Residue replacements in a minibinder designed against the spike base protein of Ruegeria

Target (RCAP_Rcc01079 family, possibly a single domain): MPTIDPYSGYGQSPDGPYENAVEVQADDNNDLPVIPGALVLNSYWETPLPVRMTLQNGNAVTLRLLPGIIHRIRPKRIHVTGSTLVPEDASFTLLW

Starting binder (83 residues): GMPLNLMKKFVLEAAKENPDSKGFDDVYNALDAMEKAAPPGEETVEATQVKALFIAAAEKHGQSKDQGKAMYREVMKHYLAAQ

In silico complex, binder last:
Amino acid sequence: MPTIDPYSGYGQSPDGPYENAVEVQADDNNDLPVIPGALVLNSYWETPLPVRMTLQNGNAVTLRLLPGIIHRIRPKRIHVTGSTLVPEDASFTLLW
Amino acid sequence: GMPLNLMKKFVLEAAKENPDSKGFDDVYNALDAMEKAAPPGEETVEATQVKALFIAAAEKHGQSKDQGKAMYREVMKHYLAAQ
Repeated sequence: MPTIDPYSGYGQSPDGPYENAVEVQADDNNDLPVIPGALVLNSYWETPLPVRMTLQNGNAVTLRLLPGIIHRIRPKRIHVTGSTLVPEDASFTLLW
Repeated sequence: GMPLNLMKKFVLEAAKENPDSKGFDDVYNALDAMEKAAPPGEETVEATQVKALFIAAAEKHGQSKDQGKAMYREVMKHYLAAQ
């Protein structure tokens, strides 16, 4: 039986559920493949992880992200330098 | 970056908890040398550098890279819990 989407034909609201995802790693040299509506930290550690990000306006911020929580922030780049992480221990699910 | 003086403290704490593991002294001494060589106000280290130090120390003592990664993760567990 095919899965029914009762909301087929409606546009995605900016404030509604996300329909797209991609997993990325922090990368000092490359912008993200999309500017997400939100992101989730996937981490080896269960404690908050300091993550440095560049936002669309060019400002860098460091946020302490909780693993497994949806964070409504729209970075264009997630950095290794300035973050308390190595890329193999943490990844980010971008949602949009 | 992470403060070098704090990372040295957590290396010592992890060493006390893992007395049979080799290489903690090597990493402590490397961090101490980095601290002494650092310009004033720049006594910090990145997580990638600390991980590399543990892998090199493990291999120096005939241990696997995975053993070095495990030792690194013990130190980082202490650091992140203290944040």

The site on the target consisted mostly of two loop stretches, around Y44–P48 and V80–V86, together with strand residues L49, P50 and R64 and the acidic helical pair E88 and D89. The binder approached it chiefly through helices 3 and 4. All structures and outcomes were computed, with no assay behind them. Each trial was built on and compared with the best design so far, the incumbent.

Trial 1 made A47S/Y72L in the binder. A47, in helix 3, had packed on target L85, while Y72, in helix 4, only grazed W45, V86 and D89. The pair produced looser predicted binding. S47 hydrogen-bonded to the L85 backbone and L72 packed on V86, but binder K51 and L80 lost their packing on V86 and T84. The new contacts may not have repaid those losses.

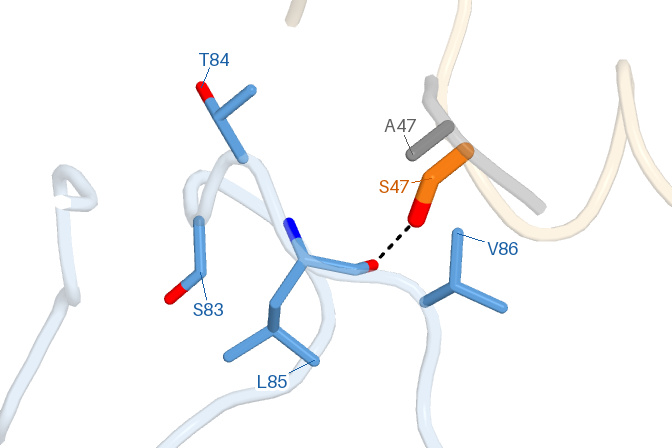
Binder A47S beside target T84, L85 and V86, with the old side chain gray, the new one orange and target residues blue. Here and below, any dashes link polar atoms that lie close in one sampled model; some don't hold up in repeat predictions, and the text doesn't count them.

Trial 2 introduced K69R/L80Y in helix 4. K69 had formed a salt bridge with target E88, and L80 had rested on W45, L49 and T84. Modelled binding became far looser, and the binder could not be placed reliably. Tyrosine may have been too bulky for the leucine's niche, although K69R could also have been responsible.

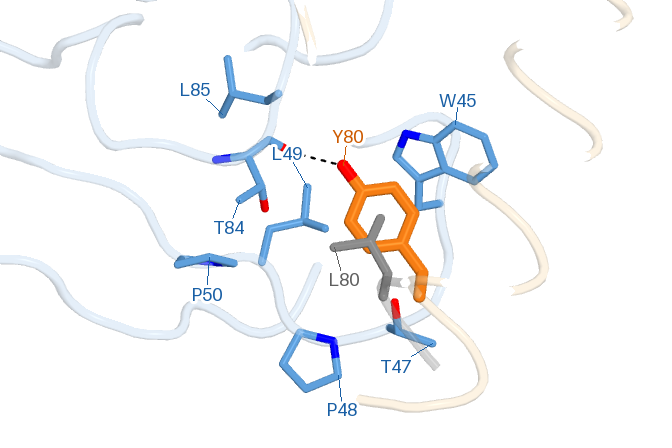
L80Y among target W45, L49 and T84.

Trial 3 tested I55V, at a helix 3 position without steady target contact. The variant gained predicted affinity and became the incumbent. Valine made no steady contact either, so the interface offered no explanation.

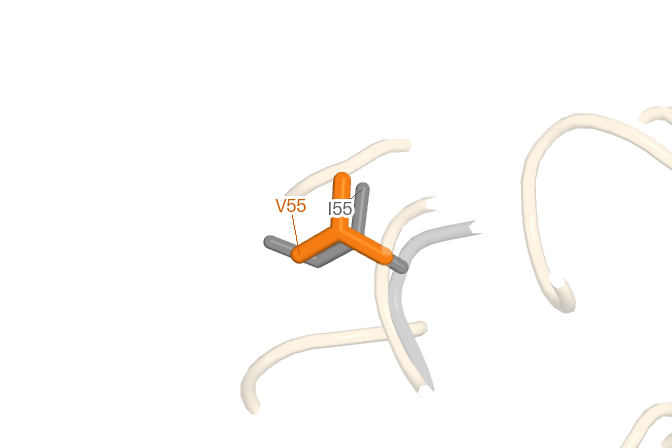
I55V, with no target residue close enough to be drawn.

Trial 4 combined E46K/K51F. Binder loop residue E46 had packed on target T81 and hydrogen-bonded to the G82 backbone, while K51, in helix 3, lay on V86 and formed a salt bridge with E88. The pair tended to worsen computed binding. K46 merely brushed T81, F51 kept only the packing, and binder M2 left T84. Losing two polar links was a plausible cause.

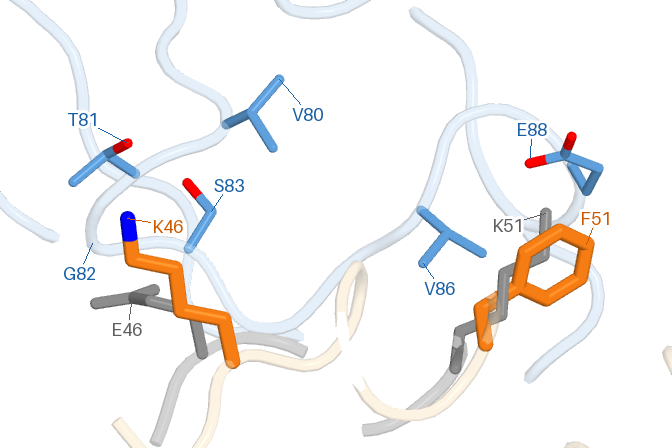
E46K/K51F near target T81, G82, V86 and E88.

Trial 5 made R73W in helix 4, where arginine had packed on target Y44 and formed a salt bridge with D89. The variant was predicted to bind far worse, and no dependable arrangement of the complex emerged. Tryptophan presumably could not replace a flexible side chain that offered both a hydrocarbon stem and a positive tip.

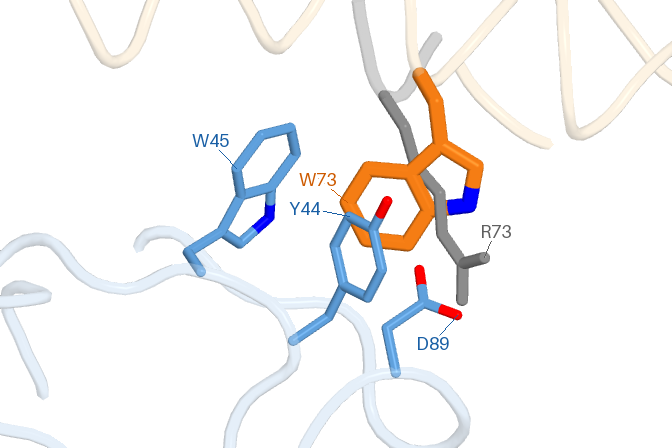
R73W beside target Y44, W45 and D89.

Trial 6 introduced R73Y/Y79W, replacing the same arginine and a helix 4 tyrosine that had packed on target T84. Predicted affinity stood far below the incumbent's, with the binder's placement uncertain. Loss of the D89 salt bridge may have sufficed, leaving the effect of Y79W unknown.

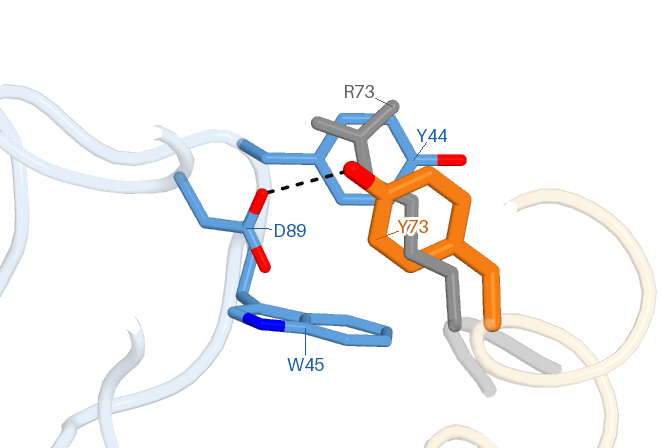
R73Y beside target Y44, W45 and D89.

Trial 7 tested E46S/M76I. E46 had engaged target T81 and G82, and M76, in helix 4, had packed on W45. The pair produced much looser modelled binding. I76 still met W45, which gained contacts with binder Y72 and R73, but S46 had no steady partner, and packing by M2, A47 and Y72 on target T84–V86 was lost. Serine was perhaps too short to hold that loop, though branched isoleucine might also have shifted the fit.

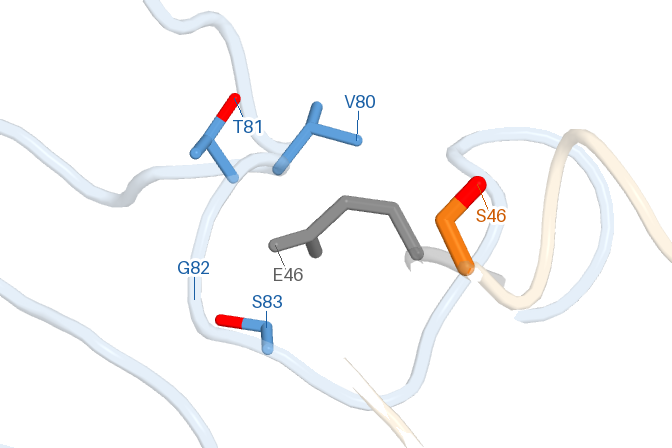
E46S near target T81 and G82.

Trial 8 made R73I/Q83M. Binder R73 had contacted target Y44 and D89, whereas the terminal Q83 only skimmed R64 in the incumbent. Much weaker binding was predicted, without a credible placement. Isoleucine's inability to pair with D89 seemed the likelier cause, although the replacements were not separated.

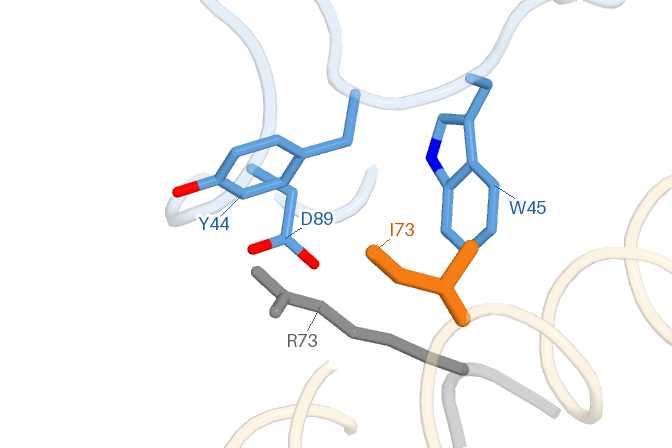
R73I beside target Y44, W45 and D89.

Trial 9 combined M2F/R73K, changing a binder loop methionine that had packed on target T84 and the arginine paired with D89. The variant lost much of its predicted affinity, and its position on the target was unresolved. Lysine kept the charge, so arginine's longer reach and broad guanidinium group may have mattered, unless M2F was the cause.

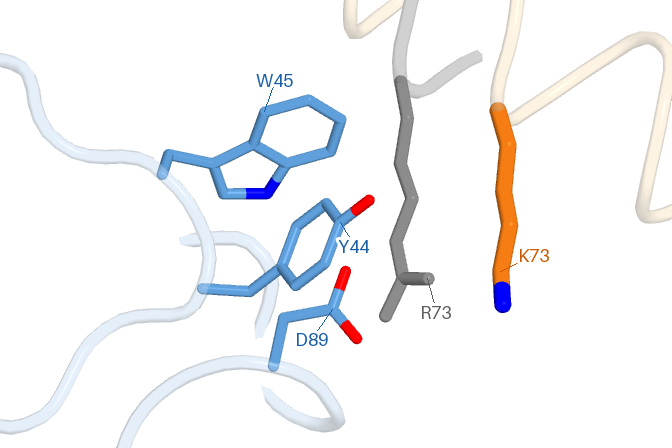
R73K beside target Y44, W45 and D89.

Trial 10 introduced F10Y/K51H. F10, in helix 1, had no steady target contact, while K51 had packed on V86 and E88 and formed a salt bridge with the latter. The pair improved computed binding and was carried forward. Y10 stayed off the interface, H51 packed on V86 and hydrogen-bonded to E88, and binder A47 and K69 added packing on T84 and E88. Histidine may have suited this mixed greasy and acidic patch, but an indirect effect of F10Y remained possible.

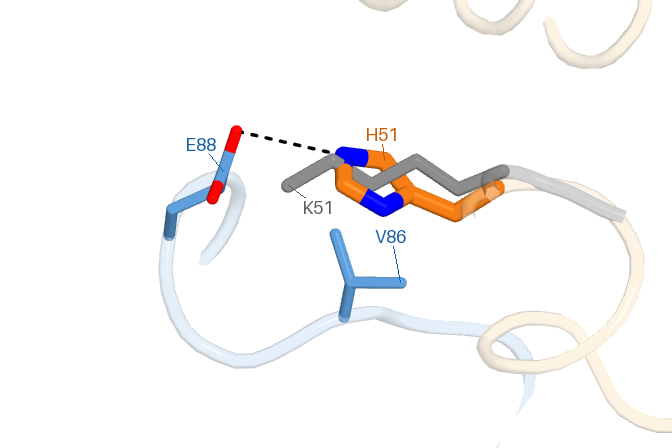
K51H beside target V86 and E88.

Trial 11 tested R73L. The arginine now packed on both target Y44 and W45 while pairing with D89. The variant was expected to bind far worse. Leucine retained both aromatic contacts and binder K69 picked up D89, but the H51 hydrogen bond to E88 disappeared. This single replacement suggested that packing at position 73 was insufficient without the charged tip.

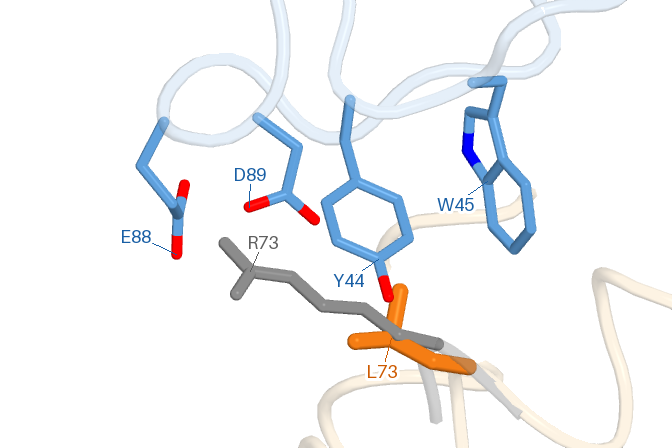
R73L among target Y44, W45, E88 and D89.

Trial 12 made R73I/Y79F, at the arginine contacting target Y44, W45 and D89 and the tyrosine resting on T84. Modelled affinity fell far below the incumbent's. Both new residues kept their packing and binder K69 again reached D89, while L80 lost T84. The resemblance to R73L pointed to the missing arginine.

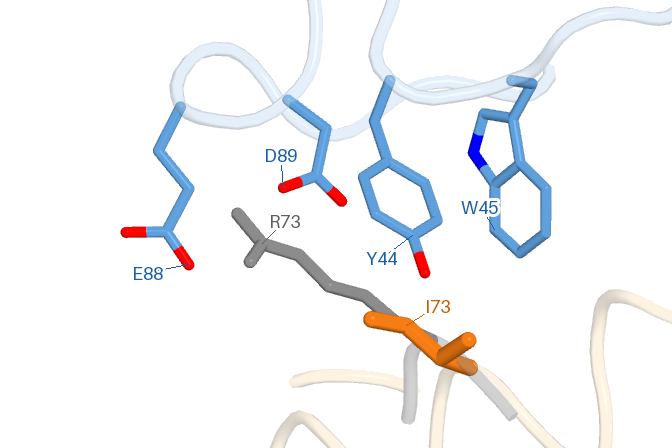
R73I among target Y44, W45, E88 and D89.

Trial 13 introduced T48F/Q83D. T48, in helix 3, had packed on target V86, and binder Q83 had grazed R64. Predicted binding was about equivalent, and the incumbent was retained. F48 packed on V80 and T81 instead, D83 gained no salt bridge with R64, and binder K77 met W45. These new contacts may have been offset by loss of the K69–E88 salt bridge and of L80 packing on T84.

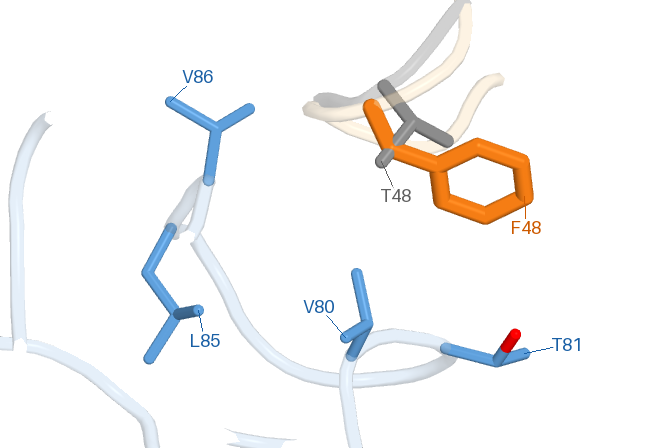
T48F near target V80, T81 and V86.

Trial 14 combined A14V/K77W. A14, in helix 1, lacked steady target contact, and K77, in helix 4, had only brushed target W45. Tighter binding was predicted, and both replacements were kept. W77 packed on Y44 and W45, and binder R73 added a backbone hydrogen bond with W45 and a salt bridge with E88, though H51 lost its hydrogen bond. A broad ring against two aromatics plausibly helped, but V14, still off the interface, could have contributed.

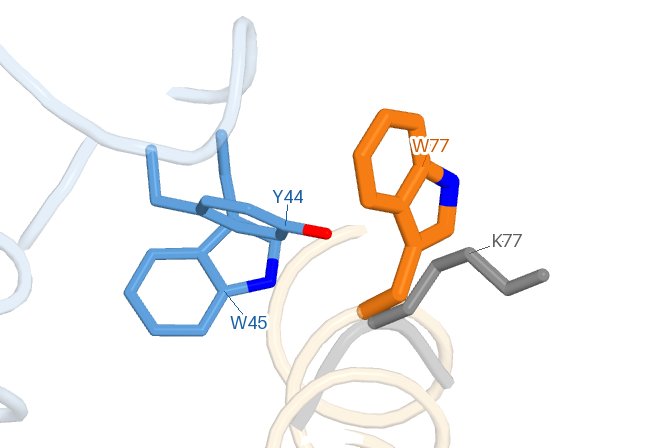
K77W beside target Y44 and W45.

Trial 15 tested R73Q/A81F. Binder R73 had engaged target Y44, W45, E88 and D89, while A81, in helix 4, skimmed T47. The variant lost predicted affinity. Q73 packed on Y44 and hydrogen-bonded to D89, binder K69 and H51 gained links to D89 and E88, and F81 remained peripheral. Neutral glutamine probably replaced only part of arginine's network.

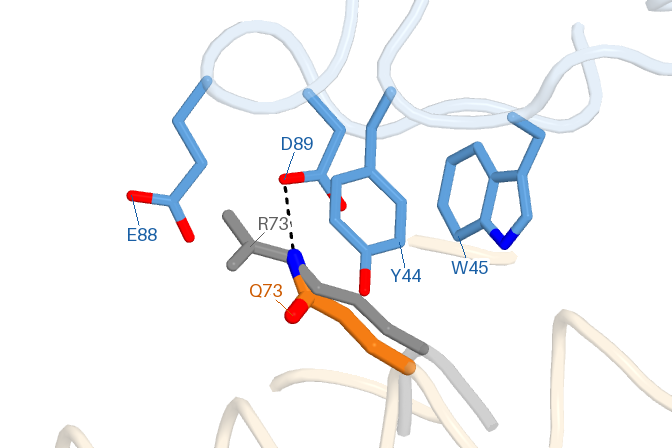
R73Q among target Y44, W45, E88 and D89.

Trial 16 made L80K, at the binder leucine packed on target W45, L49 and T84. The replacement greatly worsened computed binding. K80 retained only W45, binder Y79 left T84, and R73 lost its W45 hydrogen bond and E88 salt bridge, although H51 regained its bond to E88. A charge was probably ill suited to this largely nonpolar niche.

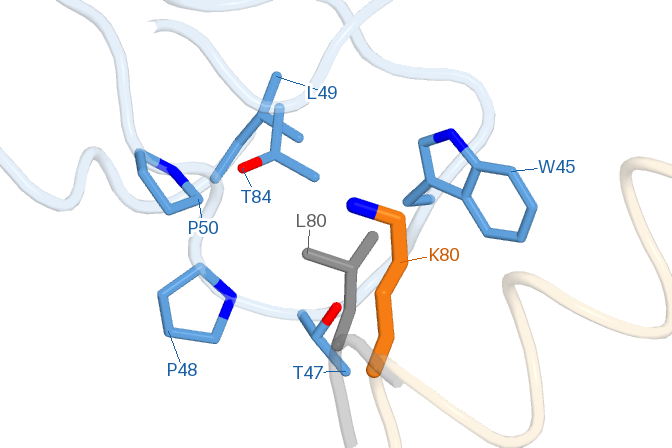
L80K among target W45, L49 and T84.

The best design carried F10Y/A14V/K51H/I55V/K77W. It was predicted to bind far better than the starting binder, with a confidently modelled interface.

Final binder: GMPLNLMKKYVLEVAKENPDSKGFDDVYNALDAMEKAAPPGEETVEATQVHALFVAAAEKHGQSKDQGKAMYREVMWHYLAAQ

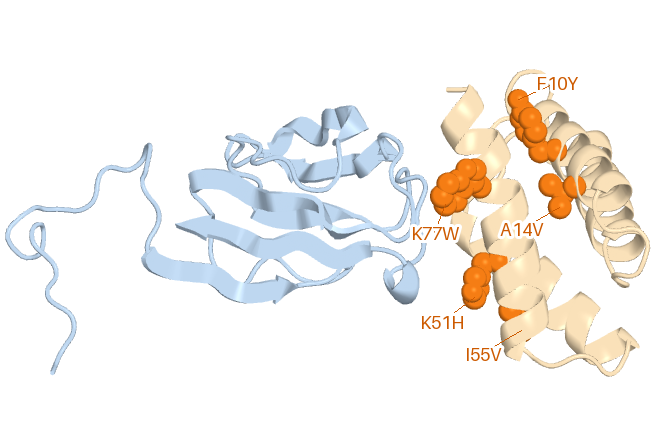
The final complex, with the target pale blue, the binder pale orange and side chains differing from the start as orange spheres.

Overall, the predictions favored a binder whose helix 4 covered target Y44 and W45 while presenting positive charge to E88 and D89. Arginine at binder position 73 did both, and every variant lacking it fared worse, including one with lysine. Leucine suited position 80, against W45, L49 and T84. Y72, M76 and W77 completed the nonpolar cover of W45, and K69 paired with E88.

Along the target's T81–V86 loop, the favored design kept E46 for a backbone hydrogen bond, with packing from M2, A47, T48, H51 and Y79. Support for H51, W77 and several retained residues came only from paired replacements, and the gain from I55V was unexplained by contacts. The predictions argued most clearly against hydrophobic replacements at 73 and lysine at 80, and more tentatively against tyrosine at 80 or giving up glutamate at 46.